The starting design is an antibody Fv that sits against a largely helical surface of a WXG100 family type VII secretion target from Streptosporangiales. Its structures are computed rather than measured, and every verdict on binding is a prediction drawn from a modelled interface.

Target sequence: MTPDEIDLLGRRLGRHADAIRRGLAEVRTRAEGMTWTGPARQRFDHDLGRELKAGARLADDIAHCAADLREAGRRLDEILTGLRADERDVRDAYPAYLREQGIEGPVFQAAIAELPDPLDPEWARLARRVLGHTHTRGLL

Starting design: VH: EVQLQQSGAELVRPGASVKLSCTASGFTSIDYITHWVKQRPEQGLEWIGRIIPEDSDTRYAPKFQDKATITADTSSNTAYLQLSSLTSEDTAVYYCTRYEWDIFYSNYYWGQGTTLTVSS VL: DIQMTQTTSSLSASLGDRVTISCRASQDVFNNLNWYQQKPDGTVKLLIYYASNLGSGVPSRFSGSGSGTDYSLTISNLEQEDIATYFCQQIHVHPHTFGGGTKVEIK

Folding the sequences together gives this model.
């Protein structure tokens, strides 16, 4: 899934939480409109109140999950962008960095060949070591 | 049947601004993203940016950040692309696209394109 | 930015031929790759999404394949209506870059 798709999923969950809240409000309104009284009604009102509170907590939990998904989508976009920039900048600087460390010949070639795959979080660590900074804020 | 209808061709002078529109009809999904794309013969297709109309969340390609403004009006199902400080480099065909997403299915719909000519 | 390259800008083939169009990304796009058809009149439609899924209403003679940085669009049996320019697009990261296009013509 792309970052935008994760954000859309979070938005969908948020709408579900809102629909649950509207349904709970409608149930309460219909119960308040009922015309019976007495001890049985009082017990019904108490039990319904407990169920409505439980439903409200469920809707709140879904809304928090929705917000977390949307933040995760935004954060994922930042991380992907940062790791790609770190890879580019490290690949440009790494040969000179290795030579400055006295690394040459077969060891140099092995070090180049051992660079991480695309989007590996290790690119941020390499950027800190090789460049003194990273484009990937907060990953490490 | 779904359709994206774009506004008509524009002939404008350098330095002006223009606002292009893209109106959606026949769509039932609310999980969608609107993108704008520029096409020139020598430069090919270029992604300008996108908007999520629900809350007008926008993203732009860096080269269009100071050129383009994308907006949307959900009540009329219309998205807009405003281009400022027009130059000959802005002469192009502009497309809107609509990305409709579902967990099991995706689709991209394209408008018919709007030709913008910037001429002194 | 991820650069998308279609090395073949134009090709000619006979009706009934199997045609393959290549697209290479400068970095892995994890199958977040679409193919589009642009007819000579400028109309554009989705052919393939997520590297290999056939778009709605698209004839089965179209197929997509590939992974990583290398992707292909195949037309198994070229028809007159397939005269068009074909573009790939990565949608993995912003900006959602396009390939330069491959124009298909009939001999």
């Amino acid at each position: 899934m792309t970052p935008d798709e994760i954000d859309l999923l979070g938005r969908r969950l948020g709408r579900h939480a809102d629909a649950i809240r509207r349904g709970l409000a409608e149930v309460r309104t219909r119960a308040e409109g009922m015309t019976w009284t007495g001890p049985a009604r009082q017990r019904f009102d108490h039990d319904l109140g407990r169920e409505l509170k439980a439903g409200a907590r469920l809707a709140d939990d879904i809304a928090h999950c929705a917000a977390d998904l949307r933040e995760a989508g935004r954060r994922l976009d930042e991380i992907l962008t940062g790791l790609r920039a770190d890879e580019r900048d490290v690949r440009d600087a790494y040969p000179a960095y290795l030579r400055e460390q006295g690394i040459e010949g077969p060891v140099f070639q092995a070090a180049i060949a051992e660079l991480p795959d695309p989007l590996d979080p290790e690119w941020a660590r390499l950027a800190r070591r090789v460049l003194g900074h990273t484009h990937t804020r907060g990953l490490l | 049947e779904v359709q994206l209808q774009q506004s008509g061709a524009e002939l404008v002078r350098p330095g002006a601004s223009v606002k292009l529109s893209c109106t959606a009809s026949g769509f039932t999904s609310i999980d969608y993203i609107t993108h704008w794309v520029k096409q020139r013969p020598e430069q090919g297709l270029e992604w300008i940016g996108r908007i999520i109309p629900e809350d007008s969340d926008t993203r732009y390609a860096p080269k269009f950040q100071d050129k383009a403004t994308i907006t949307a009006d959900t009540s009329s199902n219309t998205a807009y692309l405003q281009l400022s400080s027009l130059t000959s480099e802005d002469t192009a065909v502009y497309y809107c696209t609509r990305y409709e997403w579902d967990i099991f299915y995706s689709n991209y719909y394209w408008g018919q394109g709007t030709t913008l000519t910037v001429s002194s | 930015d991820i650069q998308m390259t279609q090395t073949t800008s134009s090709l000619s083939a006979s009706l009934g031929d199997r045609v393959t169009i290549s697209c290479r990304a400068s970095q892995d796009v994890f199958n977040n790759l679409n193919w589009y058809q642009q007819k000579p009149d400028g109309t554009v439609k989705l052919l393939i999404y997520y590297a290999s899924n056939l778009g709605s209403g698209v004839p089965s003679r179209f197929s997509g394949s590939g992974s990583g940085t290398d992707y292909s669009l195949t037309i198994s049996n070229l028809e007159q209506e397939d005269i068009a320019t074909y573009f790939c697009q990565q949608i993995h990261v912003h900006p959602h870059t396009f390939g330069g296009g491959t124009k298909v013509e009939i001999k």

Numbering runs sequentially along each chain; binder residues are marked VH or VL, and all others belong to the target. VH lies along the N-terminal helix, where VH D31, E54, D55 and D102 form salt bridges with the target's R11, R12 and R15, and VH I33 and W101 cover L8. VL reaches the target's T2, D4, L80, R84 and L119. Each design is compared with the best so far, the parent sequence.

The complex bearing VH E54Q, VH D102N and VL D28E is likely far looser than that of the parent sequence. VH E54 pairs with R11 and R15, and VH D102 with R12, whereas VL D28 only grazes R84. The variant has no reliable pose. Replacing two carboxylates with neutral amides probably weakens the attraction to the arginines, although the swaps cannot be judged separately.

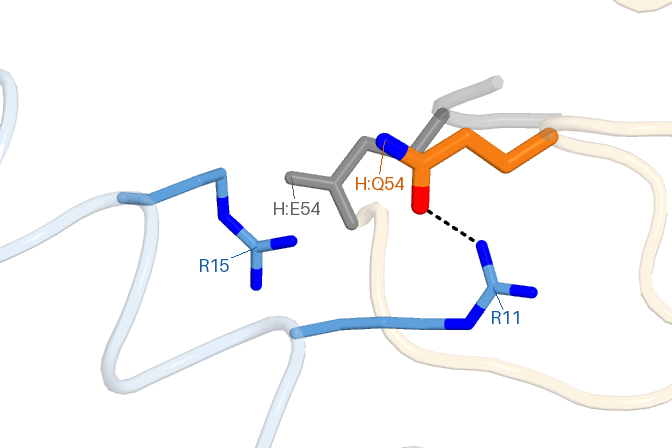
VH E54Q beside target R11 and R15, with the old side chain in gray, the new one in orange and target residues in blue. In every panel, a dashed line is a polar contact in that particular model; the text goes by what most predictions agree on, which may be fewer bonds.

After VH W101H, the binder is predicted to hold the target more loosely than the parent sequence does. The tryptophan spreads across M1, E5, L8, L9 and R12. The histidine variant cannot be placed with confidence, but a smaller, more polar ring plausibly leaves part of this patch uncovered.

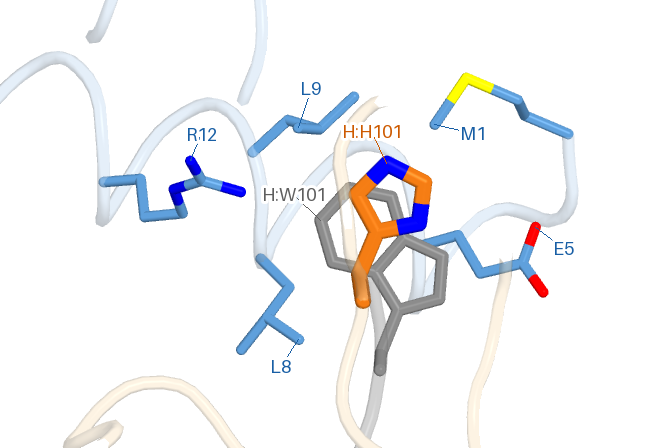
VH W101H with target M1, E5, L8, L9 and R12.

VH D31A probably gives a much worse binder. The aspartate bridges both R12 and R15, which the methyl group of alanine cannot do. No dependable pose emerges, yet because this swap stands alone, it points directly to the value of the acidic side chain here.

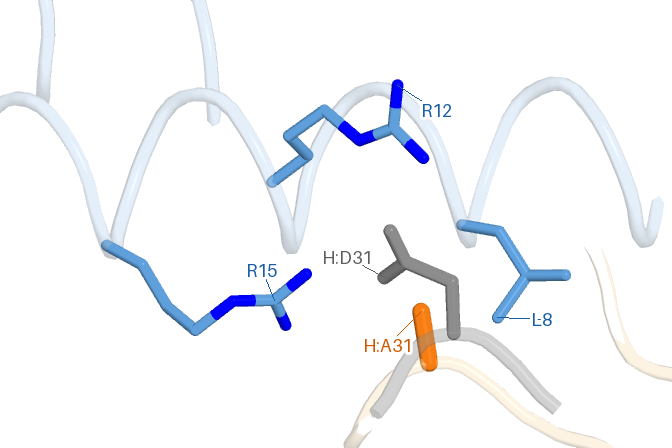
VH D31A, laid onto the earlier design's pose, with target L8, R12 and R15.

The design with VH I30L and VL H94K is a stronger predicted hit than the parent sequence. VH L30 rests on R15 as the isoleucine did. VL H94 offered D4 a hydrogen bond, while the longer, positively charged lysine forms salt bridges with both D4 and D77 and lies against the latter. Elsewhere, VL Y50 gains a hydrogen bond to E5 and VL F30 leaves L119. The new charge pairing is a plausible explanation, though not an isolated one. Both swaps are carried forward.

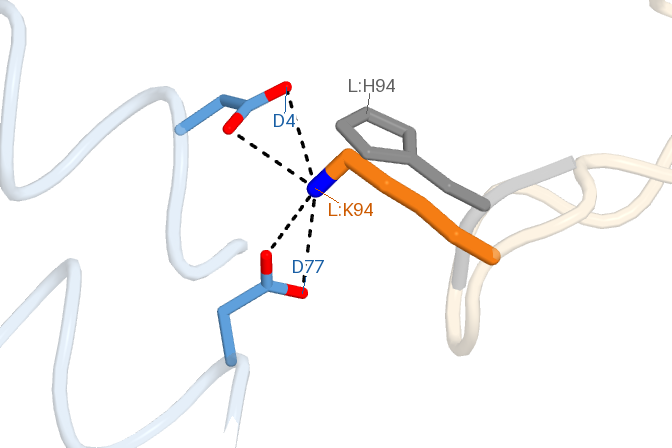
VL H94K with target D4 and D77.

Against the target, VH I33N with VH D102L is expected to make a far worse binder. VH I33 packs against D4 and L8, and VH D102 pairs with R12. The variant's position is uncertain, but a polar amide next to a leucine and a hydrocarbon next to an arginine could each be a poor match.

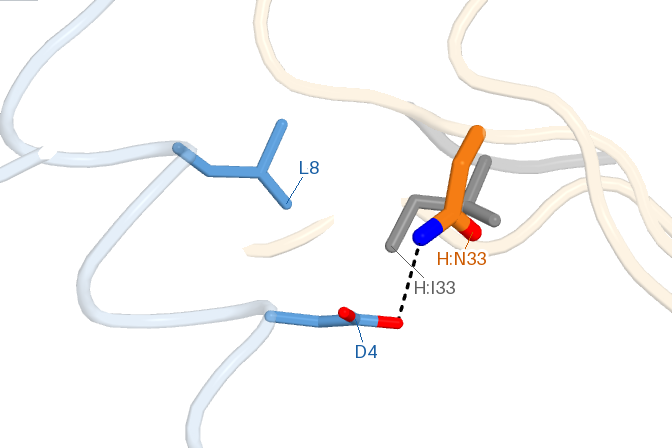
VH I33N with target D4 and L8.

Here VH L30T, VH I52V and VL K94H sharply lower predicted binding. The two VH swaps shorten side chains that lean on R15 and R11, respectively, and the reversion to histidine gives up the lysine that pairs with D4 and D77. With no trustworthy pose, lost packing and lost charge both remain possible causes.

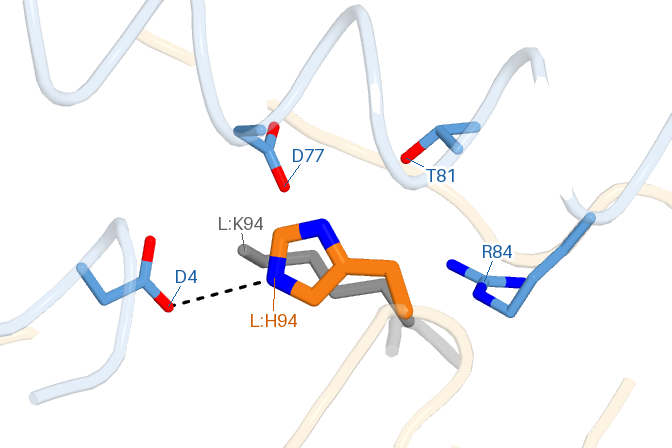
VL K94H with target D4, D77, T81 and R84.

The complex bearing VH I52F, VH W101H and VL N32H is likely tighter than that of the parent sequence. Where VH I52 touched only R11, the phenyl ring spans D4, D7, L8 and R11. VH H101 trades the tryptophan's broad packing for a backbone hydrogen bond with R12, and VL H32 settles on T2, which the asparagine by now only brushed. VH Y99 gains contact with L8, while VH D31 and D102 lose their salt bridges to R12. Since VH W101H was unfavorable alone in an earlier background, the new packing may compensate for it. All three swaps enter the parent sequence.

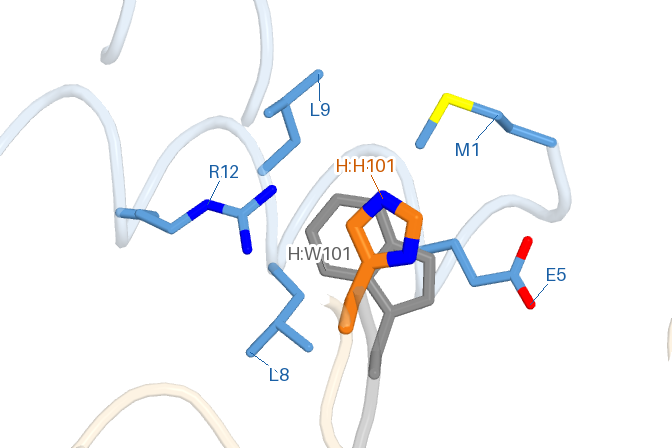
VH W101H with target M1, E5, L8, L9 and R12.

After VL V93F, the binder is predicted to grip the target more tightly than the parent sequence does. In the parent sequence the valine reaches only R84, whereas phenylalanine also meets L80 and L119, suggesting that a large ring better fills this partly hydrophobic site. VL F30 returns to L119, VH D31 regains R12 and VH D57 pairs with R11, although a hydrogen bond to E5 and a salt bridge to R84 disappear. The swap is kept.

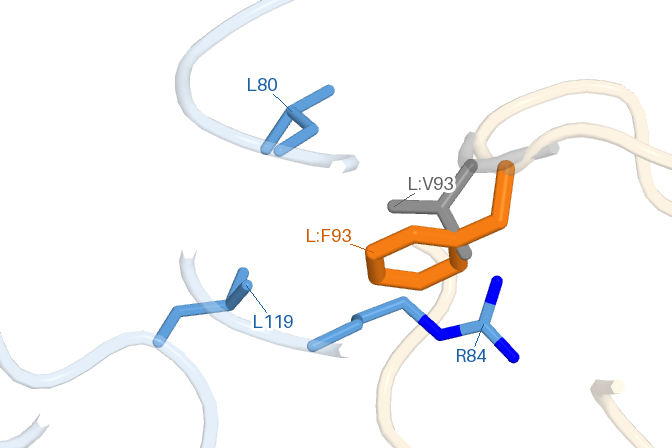
VL V93F with target L80, R84 and L119.

VH F52L together with VL Q27G probably yields a much worse binder. The leucine retains D7 and R11 but no longer reaches D4 or L8. Nearby, VH D31 and P53 move against L8, and VH E54 loses its salt bridge to R11. VL Q27 only skimmed P118, and glycine makes no lasting contact. Loss of the aromatic surface seems the likelier cause, though glycine could also loosen the VL loop.

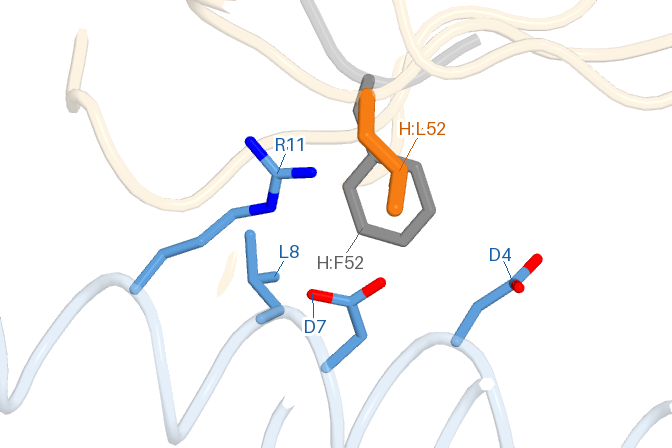
VH F52L with target D4, D7, L8 and R11.

The design with VH L30N, D55I and D57N is a far weaker predicted hit than the parent sequence. VH L30 lies against R15, and both aspartates pair with R11. The variant finds no convincing pose. Neutralizing VH D57 should ease its repulsion from the target's D7, but any such relief is presumably outweighed by the lost charge pairing or packing.

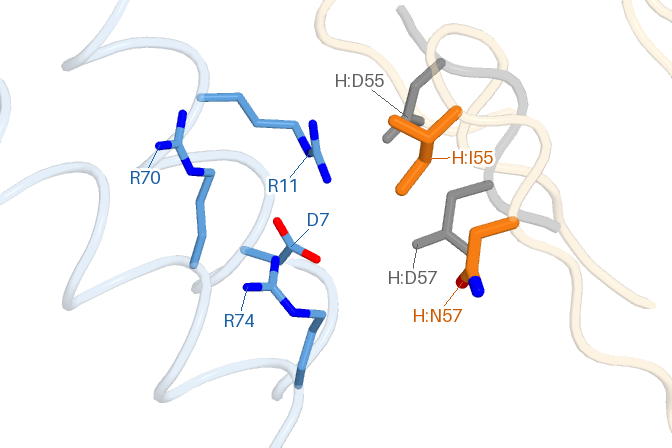
VH D55I and D57N with target D7, R11, R70 and R74.

Against the target, VH Y32I, VL F93L and VL K94L are expected to make a much poorer binder. VH position 32 is marginal to L8 with either residue. VL L93 keeps L80 and R84 but falls short of L119, which VL F30 also leaves. VL L94 preserves a backbone hydrogen bond with R84 but cannot form the salt bridges to D4 and D77. These losses probably outweigh the contacts that VH regains with E5 and R12.

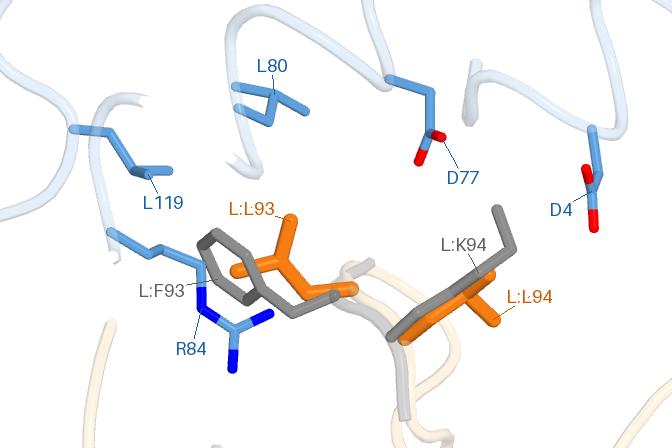
VL F93L and K94L with target D4, D77, L80, R84 and L119.

Here VL H92F keeps predicted binding about steady. Either ring rests on L80, so the added hydrophobicity apparently brings little. VL H32 gains a hydrogen bond to the M1 backbone, while VL Y50 loses its packing against E5. The parent sequence keeps its histidine.

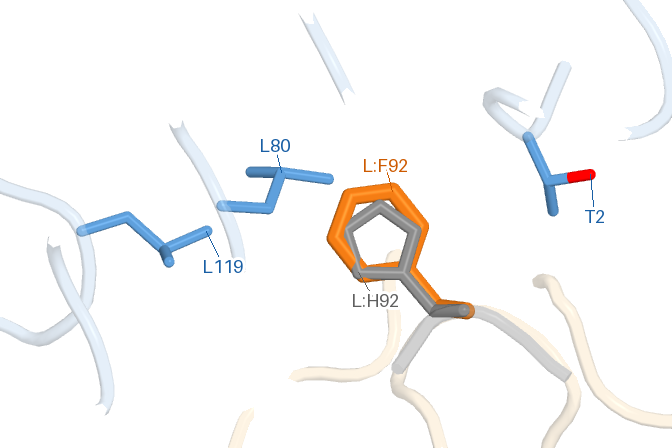
VL H92F with target T2, L80 and L119.

The complex bearing VH R50E, VH R59S and VL F93Y is likely far looser than that of the parent sequence. The salt bridge from VH R50 to D4 becomes a close approach of two negative charges, and serine abandons the bridge from VH R59 to D77. VL Y93 touches the same L80, R84 and L119 as phenylalanine. The charge changes are therefore the more plausible cause, though a cost from the hydroxyl is not excluded.

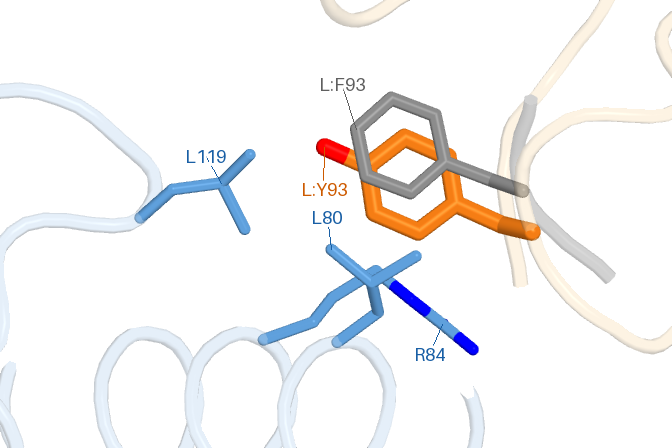
VL F93Y with target L80, R84 and L119.

After VH T34I and VL H92F, the binder is predicted to hold on about as tightly as the parent sequence does. Neither residue at VH 34 engages the target consistently, and VL F92 again lies on L80. VH D102 recovers R12 while VH D57 loses R11 and some packing around D4 and L8 recedes, changes that seem to cancel. Neither swap is retained.

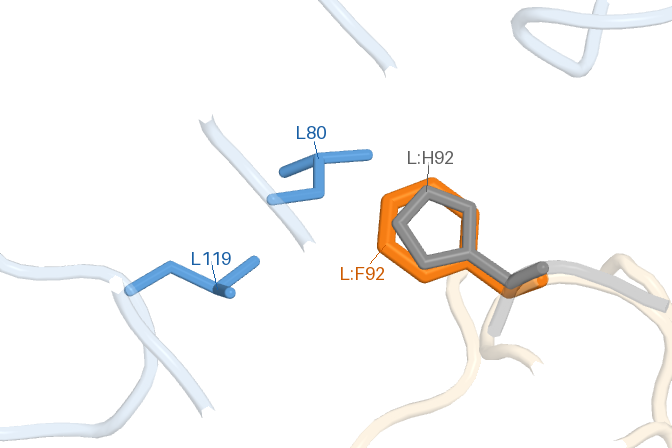
VL H92F with target L80 and L119.

The best design overall thus carries VH I30L, I52F and W101H with VL N32H, V93F and H94K. It is predicted to bind far better than the starting design, with moderate confidence in the modelled interface.

Final design: VH: EVQLQQSGAELVRPGASVKLSCTASGFTSLDYITHWVKQRPEQGLEWIGRIFPEDSDTRYAPKFQDKATITADTSSNTAYLQLSSLTSEDTAVYYCTRYEHDIFYSNYYWGQGTTLTVSS VL: DIQMTQTTSSLSASLGDRVTISCRASQDVFNHLNWYQQKPDGTVKLLIYYASNLGSGVPSRFSGSGSGTDYSLTISNLEQEDIATYFCQQIHFKPHTFGGGTKVEIK

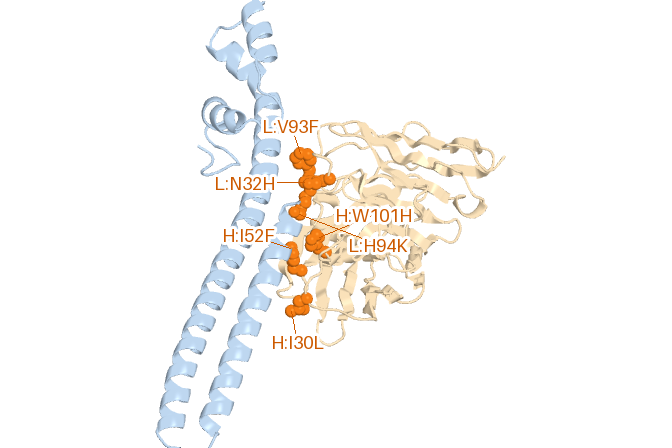
The whole final complex, with the target in pale blue, the binder in pale orange and side chains that differ from the start as orange spheres.

The predictions favor a binder that answers two oppositely charged patches. The target's R11, R12 and R15 call for acidic side chains, most clearly at VH 31 and probably at VH 54, 55 and 57. Its D4 and D77 suit basic ones at VH 50, VH 59 and VL 94. Packing is best supplied by phenylalanine at VL 93, against L80, R84 and L119, and apparently also at VH 52, with VH I33 helping to cover L8. VL 92 accepts either histidine or phenylalanine, whereas histidine at VH 101 is favored only in the company of other swaps. The changes to avoid, on evidence drawn mostly from combined swaps, are stripping charge from either set of partners, placing an acid beside D4, and shrinking the rings at VH 52 and VL 93.